# Nineteen Mutations Against a Leucine-Rich Helical Surface

The target is a DUF2267 domain-containing protein from Hyphomicrobiales, possibly one domain of a longer chain: MAGTSISTLTHSAQQAQEWVNELALDLSWSHPRAYRLLRCVLHQIRDWLPQEEMADLSAQLPTLIRGVYFEGWDPLVPPVWERLRVVSE

The binder is a 93-residue minibinder, and this is its starting sequence: DFEVKGNVRLQRLPDDSTRIIIEFPPGDGKPDVLDVEAPDPKSVREIIELAGRQLLKALKLLKGYFKEPEVTVESLTREGDSYLVVFRVRDVD

Predicted complex (target, then binder):
């Protein structure tokens, strides 16, 4: 926890809230409902991408959203993209 | 009561498009379920179209990965009380 202002934690929460707010506004949905869709989409993308790209995407996510992105992740399951390539070969 | 539950999956295709498959029964690992408000069967079509727009909005949050994504419904099949929806995601480089 170097650096170590309350503003760092507040910024992380604000970024996560902004993603949910934007989605909820665009869909005219409640915030909890928009959050559930976001989580579902993030998990599907996480499981689809090759390992390097999955990690690169996580670096673009706000810190709290990155936590959601990795929730329930099973590293032993190969990415769908890599399995699709093997089947097509 | 009527509920629509499924997982959204993305598949990258050789023609540089991405396919999304929503599986209505969960898989073995109990994947995340899309819990959509669906009060009756008459409104299911609107939910599916809204889900497509929802997917597009969520994809646009990932601007570093998708430049200008498009989401279309590739197929919609009714199976009993459930629906199998396949979305196609295409990104313009």
């Amino acid at each position: 926890m170097a650096g170590t202002s309350i503003s760092t934690l507040t910024h992380s929460a604000q970024q996560a809230q902004e993603w949910v707010n934007e989605l909820a506004l665009d869909l005219s949905w409640s915030h909890p409902r928009a959050y559930r869709l976001l989580r579902c989409v993030l998990h599907q993308i996480r499981d689809w991408l090759p390992q390097e790209e999955m990690a690169d995407l996580s670096a673009q996510l706000p810190t709290l959203i990155r936590g959601v992105y990795f929730e329930g992740w099973d590293p032993l399951v190969p990415p769908v993209w890599e399995r699709l390539r093997v089947v097509s070969e | 009561d009527f509920e629509v539950k499924g997982n959204v999956r993305l598949q990258r295709l050789p023609d540089d498009s991405t396919r999304i498959i929503i599986e209505f029964p969960p898989g073995d690992g109990k994947p995340d379920v899309l819990d959509v408000e669906a009060p009756d069967p008459k409104s299911v079509r609107e939910i599916i179209e809204l889900a497509g727009r929802q997917l597009l909005k969520a994809l646009k949050l990932l601007k570093g990965y998708f430049k200008e994504p498009e989401v279309t419904v590739e197929s919609l099949t009714r199976e009993g009380d459930s629906y199998l929806v396949v979305f196609r995601v295409r990104d313009v480089d």

## The site on the target

The site is mostly helical and mostly greasy. Leucines L23, L27, L37, L38, L42 and L57 line it, joined by V41, I45 and the tryptophans W19, W29 and W48. Charge is sparser: E22 and D26 are acidic, while R33 and R39 are basic. L84 sits in a helix near the end of the chain.

Structures and binding outcomes alike are computed, the latter from how a structure prediction model scores the interface; nothing here was measured. Each mutant carries one mutation and is compared with the working design, the best found so far. At the outset that is the starting design, whose placement on the target is not predicted with confidence.

## The binder's first strands and a distal loop

The first mutation is Y65D, in the loop after the binder's long helix. With no reliable placement, no contact can be assigned to Y65. When it comes to Y65D, predicted binding to the target gets worse, so Y65 stays. D65 has no dependable contacts either, so the structure doesn't explain the drop. One possibility is that swapping an aromatic ring for a charge suits a greasy surface poorly.

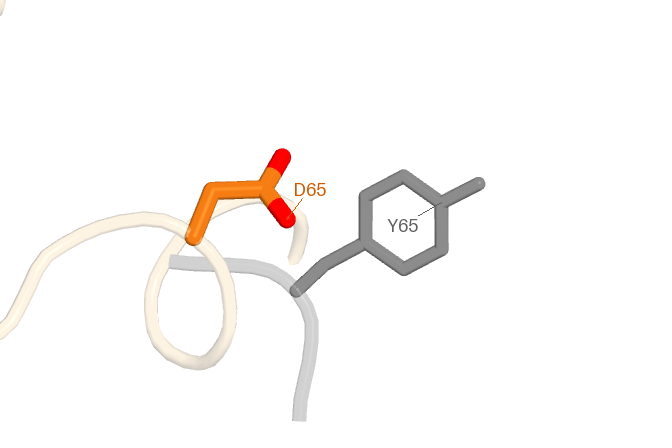
Y65D in close-up, with the old side chain gray and the new one orange; the target would be blue, but none of its residues is close enough to be drawn. These views use one predicted model apiece and draw its polar contacts as dashes; the text counts only contacts that most of the models share.

Next is K5R, on the first strand. K5 also starts without a dependable contact. Introduced into the binder, K5R gives a predicted affinity that is improved, and R5 joins the working design. The model now places R5 against the target's L84. Both residues are positive, so charge alone is an unlikely explanation; arginine's flat end group may simply rest better on a leucine.

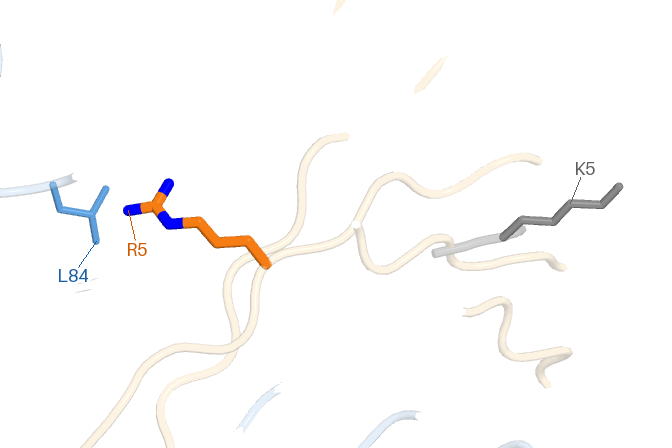
K5R, with the old binder laid onto the new pose and the target's L84 drawn.

F24Y falls on the second strand, where F24 packs against the target's C40 and Q44. F24Y versus the working design: weaker, by prediction, and F24 is kept. The mutant's pose is no longer reliable, so Y24 has no contacts to report. The two side chains differ by one hydroxyl, and that added polarity may be unwelcome where the ring is packed.

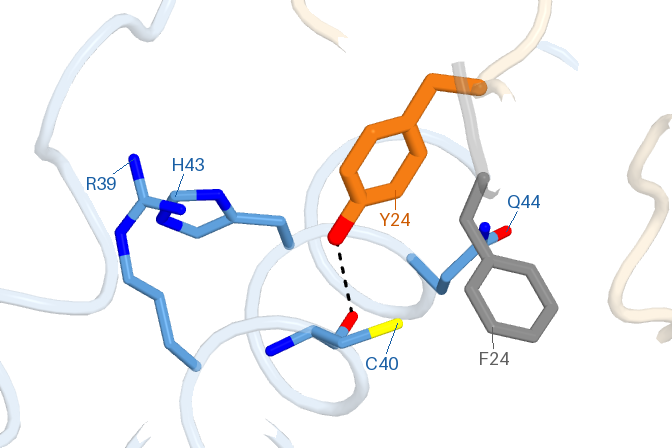
F24Y beside the target's R39, C40, H43 and Q44.

R5Q returns to the first strand, replacing the arginine that lies on L84 with a shorter, uncharged side chain. R5Q, when placed in the working design, is predicted to leave binding about where it was, and R5 remains. Q5 still covers L84. A positive charge therefore seems unnecessary here, and what the two residues share is a flat, polar end group.

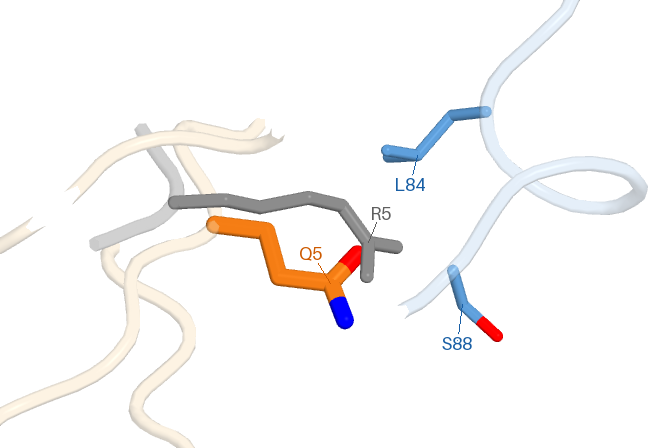
R5Q near the target's L84 and S88.

## The helix face and a loop beyond it

A58L is on the binder's helix. A58 is a small residue tucked against the target's L23, L37 and V41. Modeling suggests that, upon A58L, the binder loses affinity for the target, so alanine stays. The mutant has no trustworthy pose. Leucine is greasy enough for this neighborhood, so its size is the likelier problem: the helix may have no room for it.

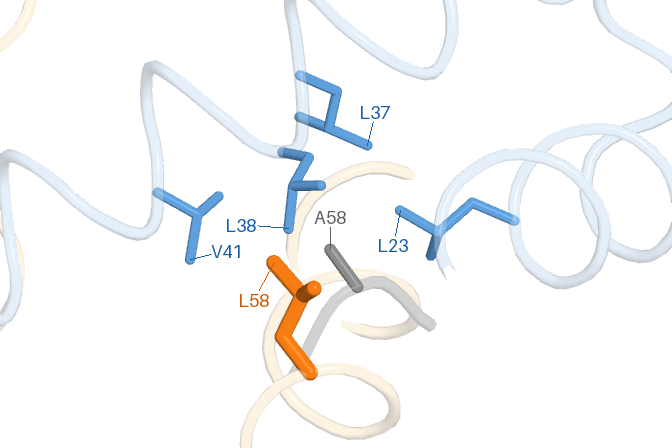
A58L among the target's L23, L37, L38 and V41.

G29R sits in a loop between strands, where G29 has no lasting contact with the target. Taken alone, the G29R variant may well bind the target more tightly than the working design, according to the model, and R29 is carried forward. R29 doesn't settle on the target either. Elsewhere, the binder's K57 now forms a salt bridge with the target's D26, but nothing visible links that to residue 29, so the gain lacks a clear structural explanation.

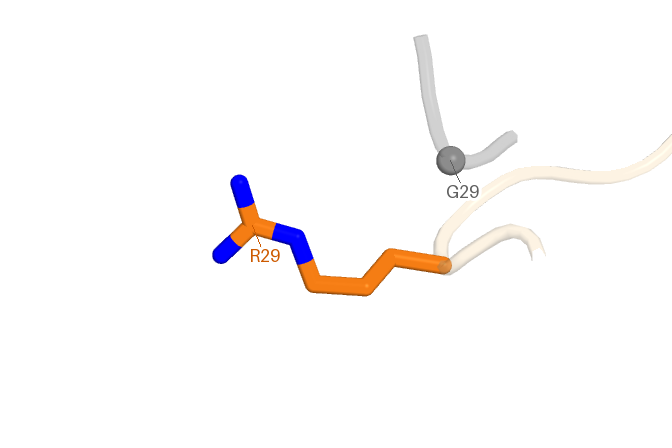
G29R in its loop, with no target residue close enough to be drawn.

Q54D is back on the helix, where Q54 packs on the target's L27 and W29. When it comes to Q54D, predicted binding gets much worse, and Q54 stays. The model loses its confident placement altogether. Aspartate is shorter than glutamine and negatively charged, and a charge facing a leucine and a tryptophan is a plausible cause.

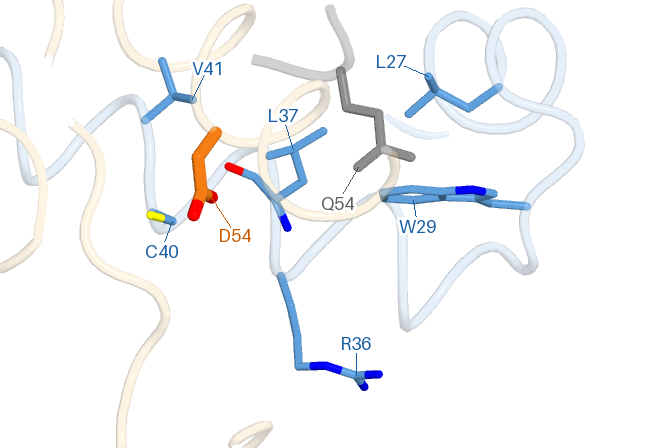
Q54D, laid onto the earlier design's pose, with the target's L27, W29, R36, L37, C40 and V41.

## The N-terminus and the strand edges

D1S changes the binder's first residue, which only grazes the target's W48. Introduced into the binder, D1S gives a predicted affinity that is greatly improved, and S1 enters the working design. S1 grazes W48 just as D1 did. A new salt bridge appears elsewhere, between the binder's K63 and the target's E22. Removing a negative charge from the terminus may help, but the contacts don't show how.

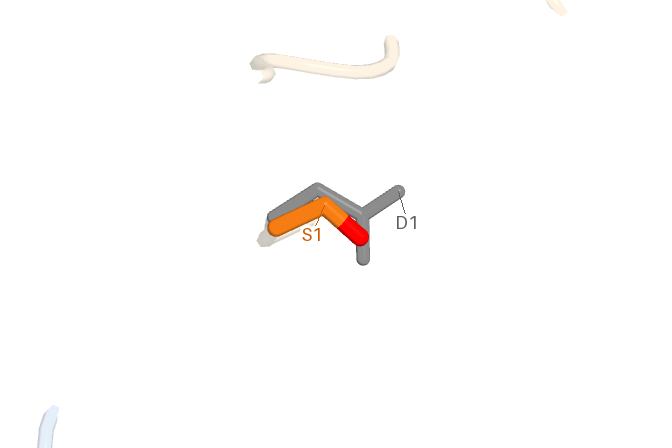
D1S at the binder's N-terminus, with no target residue close enough to be drawn.

F2L is one residue along. F2 lays its ring on the target's I45 and W48. F2L versus the working design: much weaker, by prediction, so F2 stays. No reliable pose survives. Leucine is also greasy, which suggests that greasiness alone is not enough; the broad, flat aromatic ring may be what suits this patch.

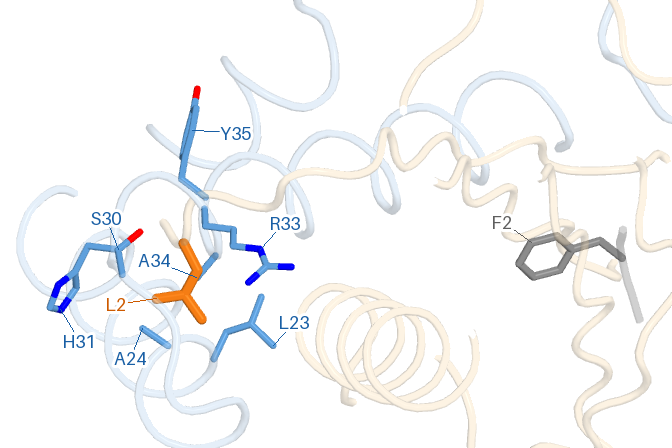
F2L, laid onto the earlier design's pose, with the target's L23, A24, S30, H31, R33, A34 and Y35.

D35W moves to the third strand. There the backbone of D35, not its side chain, hydrogen-bonds to the target's R33. D35W, when placed in the working design, is predicted to shift binding very unfavorably, and D35 is kept. The mutant has no confident pose. Any residue brings a backbone, so the trouble probably lies in the side chain: tryptophan is far bulkier than aspartate and lacks its charge.

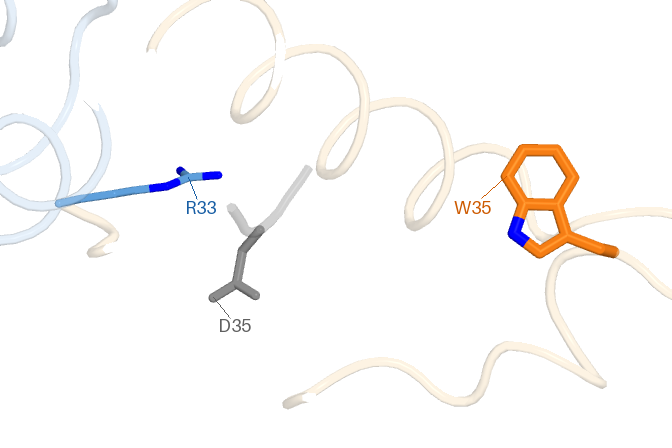
D35W, laid onto the earlier design's pose, beside the target's R33.

E3H is on the first strand, where E3 packs against the target's W48. Modeling suggests that, upon E3H, the binder loses a great deal of affinity for the target, so E3 stays. H3 still packs on W48, yet the distant salt bridge between the binder's K63 and the target's E22 disappears. The local contact can't explain the loss. The change does remove a negative charge, which may matter to the wider fit.

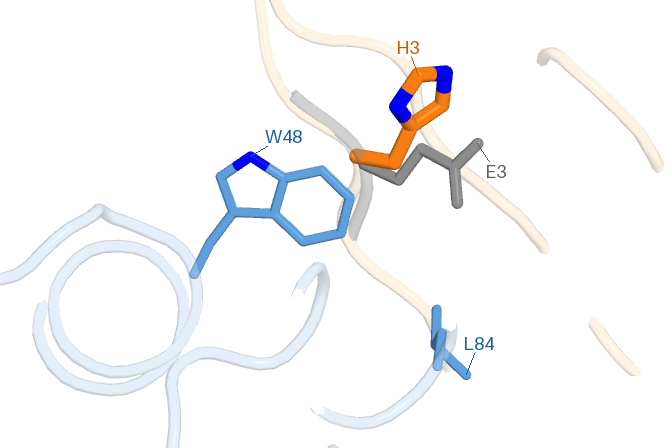
E3H with the target's W48 and L84.

## The loops at the ends of helix and strand

L62M comes just after the helix, where L62 packs on the target's W19 and L42. Taken alone, the L62M variant may well bind the target far less tightly than the working design, the model indicates, and L62 is retained. M62 actually touches more: W19, L42, I45 and L57. Meanwhile the binder's Y65 lets go of the target's L49. Methionine is the more flexible side chain, and its extra contacts may come at the expense of the loop's arrangement.

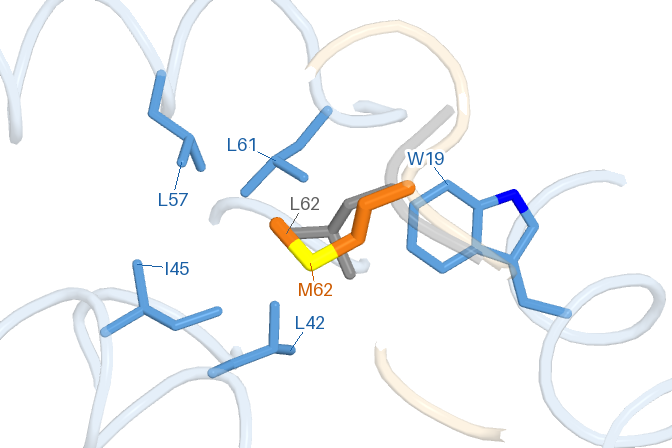
L62M among the target's W19, L42, I45, L57 and L61.

Y65E revisits residue 65, whose ring now packs on the target's L49 and L57. When it comes to Y65E, predicted binding gets much worse, and the tyrosine stays. E65 has no dependable placement. As with aspartate at this position, an aromatic ring gives way to an acid, and a negative charge is a poor partner for two leucines.

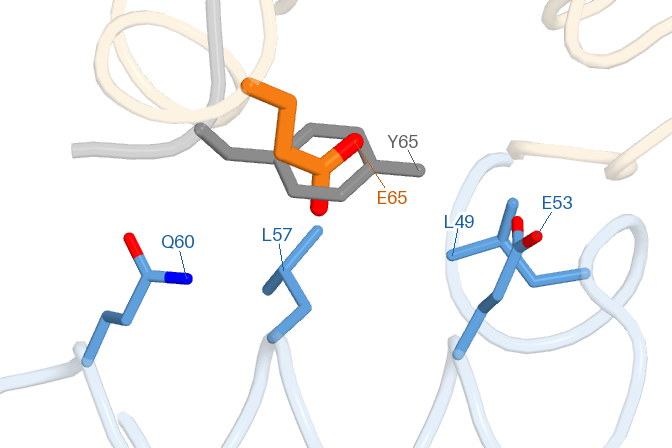
Y65E, laid onto the earlier design's pose, with the target's L49, E53, L57 and Q60.

E37L lies in the loop after the third strand, where E37 just brushes the target's R33. Introduced into the binder, E37L gives a predicted affinity that is badly compromised, so E37 is kept. The confident pose is lost. Glutamate and arginine carry opposite charges, and leucine gives up that attraction, though so light a contact leaves the size of the effect only partly explained.

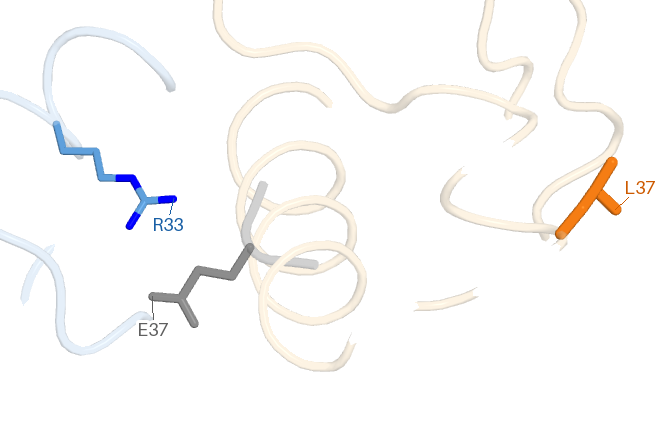
E37L, laid onto the earlier design's pose, beside the target's R33.

## The first strand and the helix, revisited

V4I is on the first strand, where V4 packs on the target's Q44. V4I versus the working design: stronger, by prediction, and I4 is carried forward. I4 rests on the same Q44. Isoleucine is one carbon larger than valine and just as greasy, so it may cover that residue a little more fully.

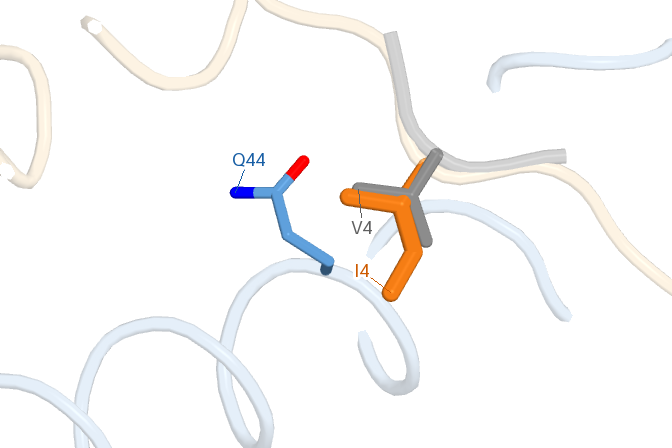
V4I beside the target's Q44.

K63R concerns the loop lysine that pairs with the target's E22. K63R, when placed in the working design, is predicted to leave binding about where it was, and K63 remains. R63 makes the same salt bridge. Either positive side chain appears able to answer the glutamate.

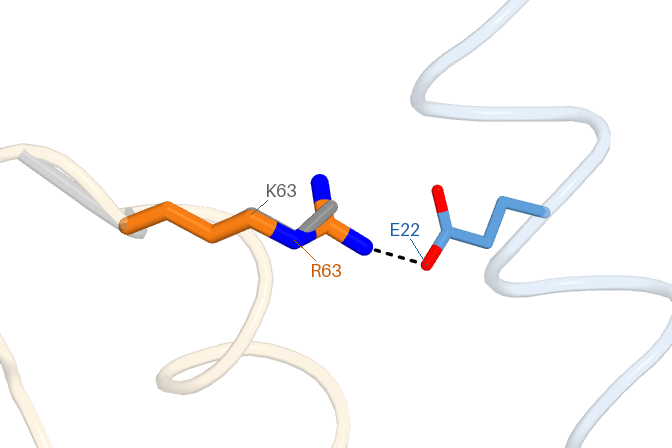
K63R facing the target's E22.

L55Y is on the helix, where L55 makes only light contact with the target's L37 and V41. Modeling suggests that, upon L55Y, the binder loses much of its affinity for the target, so L55 stays. Y55 packs more firmly on V41, but the salt bridge between the binder's K63 and the target's E22 is gone. The larger ring may gain its own contact by disturbing the fit around it.

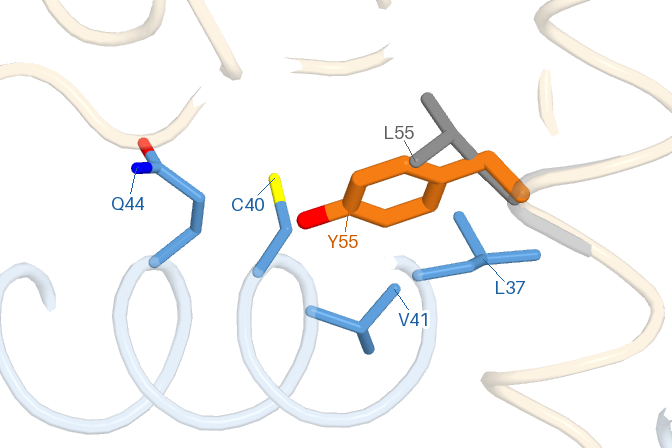
L55Y with the target's L37, C40, V41 and Q44.

F2L appears again, now in a binder that also carries I4. F2 still packs on the target's I45 and W48. Taken alone, the F2L variant may well bind the target far less tightly than the working design, in the model's estimate, and F2 stays. Once more, no reliable pose remains. The preference for an aromatic ring seems to hold with isoleucine nearby.

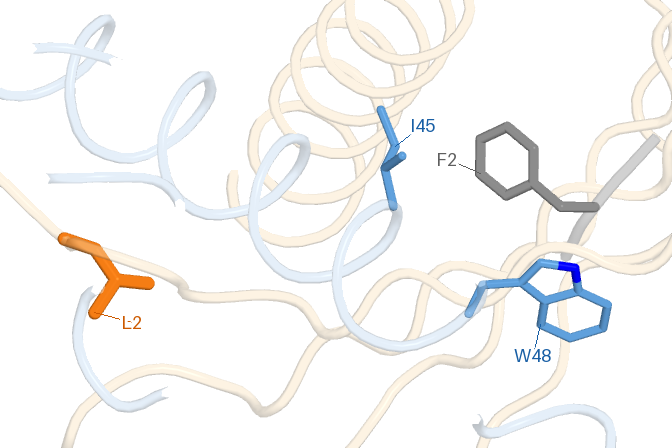
F2L, laid onto the earlier design's pose, with the target's I45 and W48.

K57A strips the helix's K57 back to a methyl group. K57 forms a salt bridge with the target's D26, hydrogen-bonds to that residue's backbone through its side chain, and packs on D26 and L27. When it comes to K57A, predicted binding stays about where it was, and K57 is kept. A57 touches only L27. The lost polar contacts were probably adding little overall.

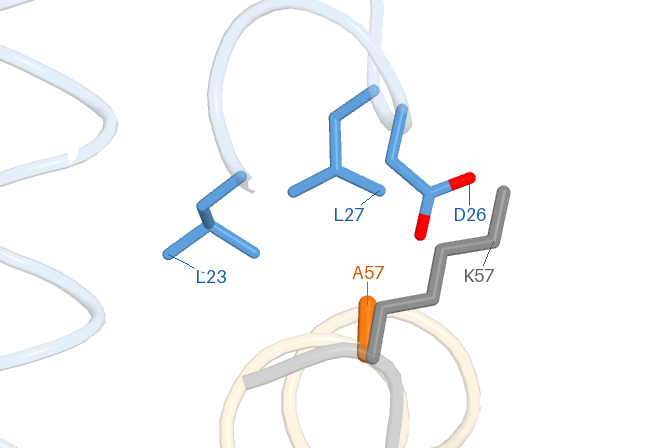
K57A with the target's L23, D26 and L27.

The overall best is therefore the working design carrying D1S, V4I, K5R and G29R, predicted to bind far better than the starting design and now placed with confidence: SFEIRGNVRLQRLPDDSTRIIIEFPPGDRKPDVLDVEAPDPKSVREIIELAGRQLLKALKLLKGYFKEPEVTVESLTREGDSYLVVFRVRDVD

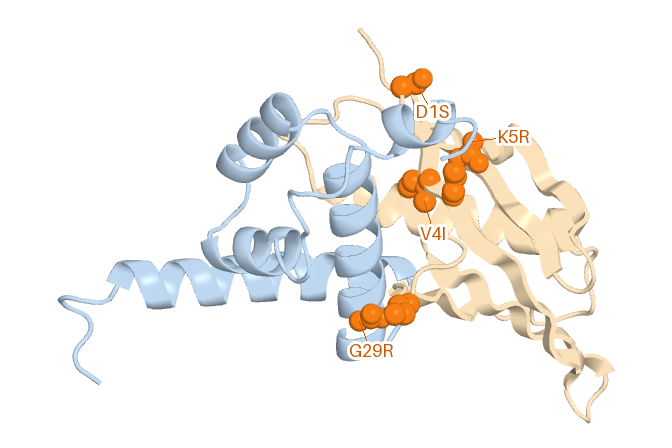
The whole final complex, with the target pale blue, the binder pale orange and the side chains that differ from the start as orange spheres.

## What this target wants from a binder

The predictions favor a greasy core with small, exact shapes. On the strands, F2 covers I45 and W48, and F24 covers C40 and Q44. Leucine fails in place of the first, tyrosine in place of the second. Position 4 favors isoleucine over valine. Position 5 accepts arginine or glutamine over L84, and arginine outperforms lysine.

On the helix, position 58 wants something small, since leucine is predicted to be worse there. Position 54 favors glutamine over aspartate against L27 and W29, and position 55 favors leucine over tyrosine. After the helix, L62 is preferred to methionine and Y65 to either acid. L59, L61 and F66 also pack on the greasy surface, but none of them was varied.

Charge pays selectively. Position 63 works with lysine or arginine opposite E22, while the lysine at 57 looks dispensable despite its contacts with D26. Acids at 3, 35 and 37 are favored over the single replacement tried at each, and D32, untested, pairs with R39. Serine at position 1 and arginine at 29 help in the model for reasons the contacts leave open.

What to avoid is an acid facing the leucines, extra bulk on the packed helix, and the assumption that more contacts mean tighter binding: M62 and Y55 both gain contact in the model, and both are predicted to bind far less well.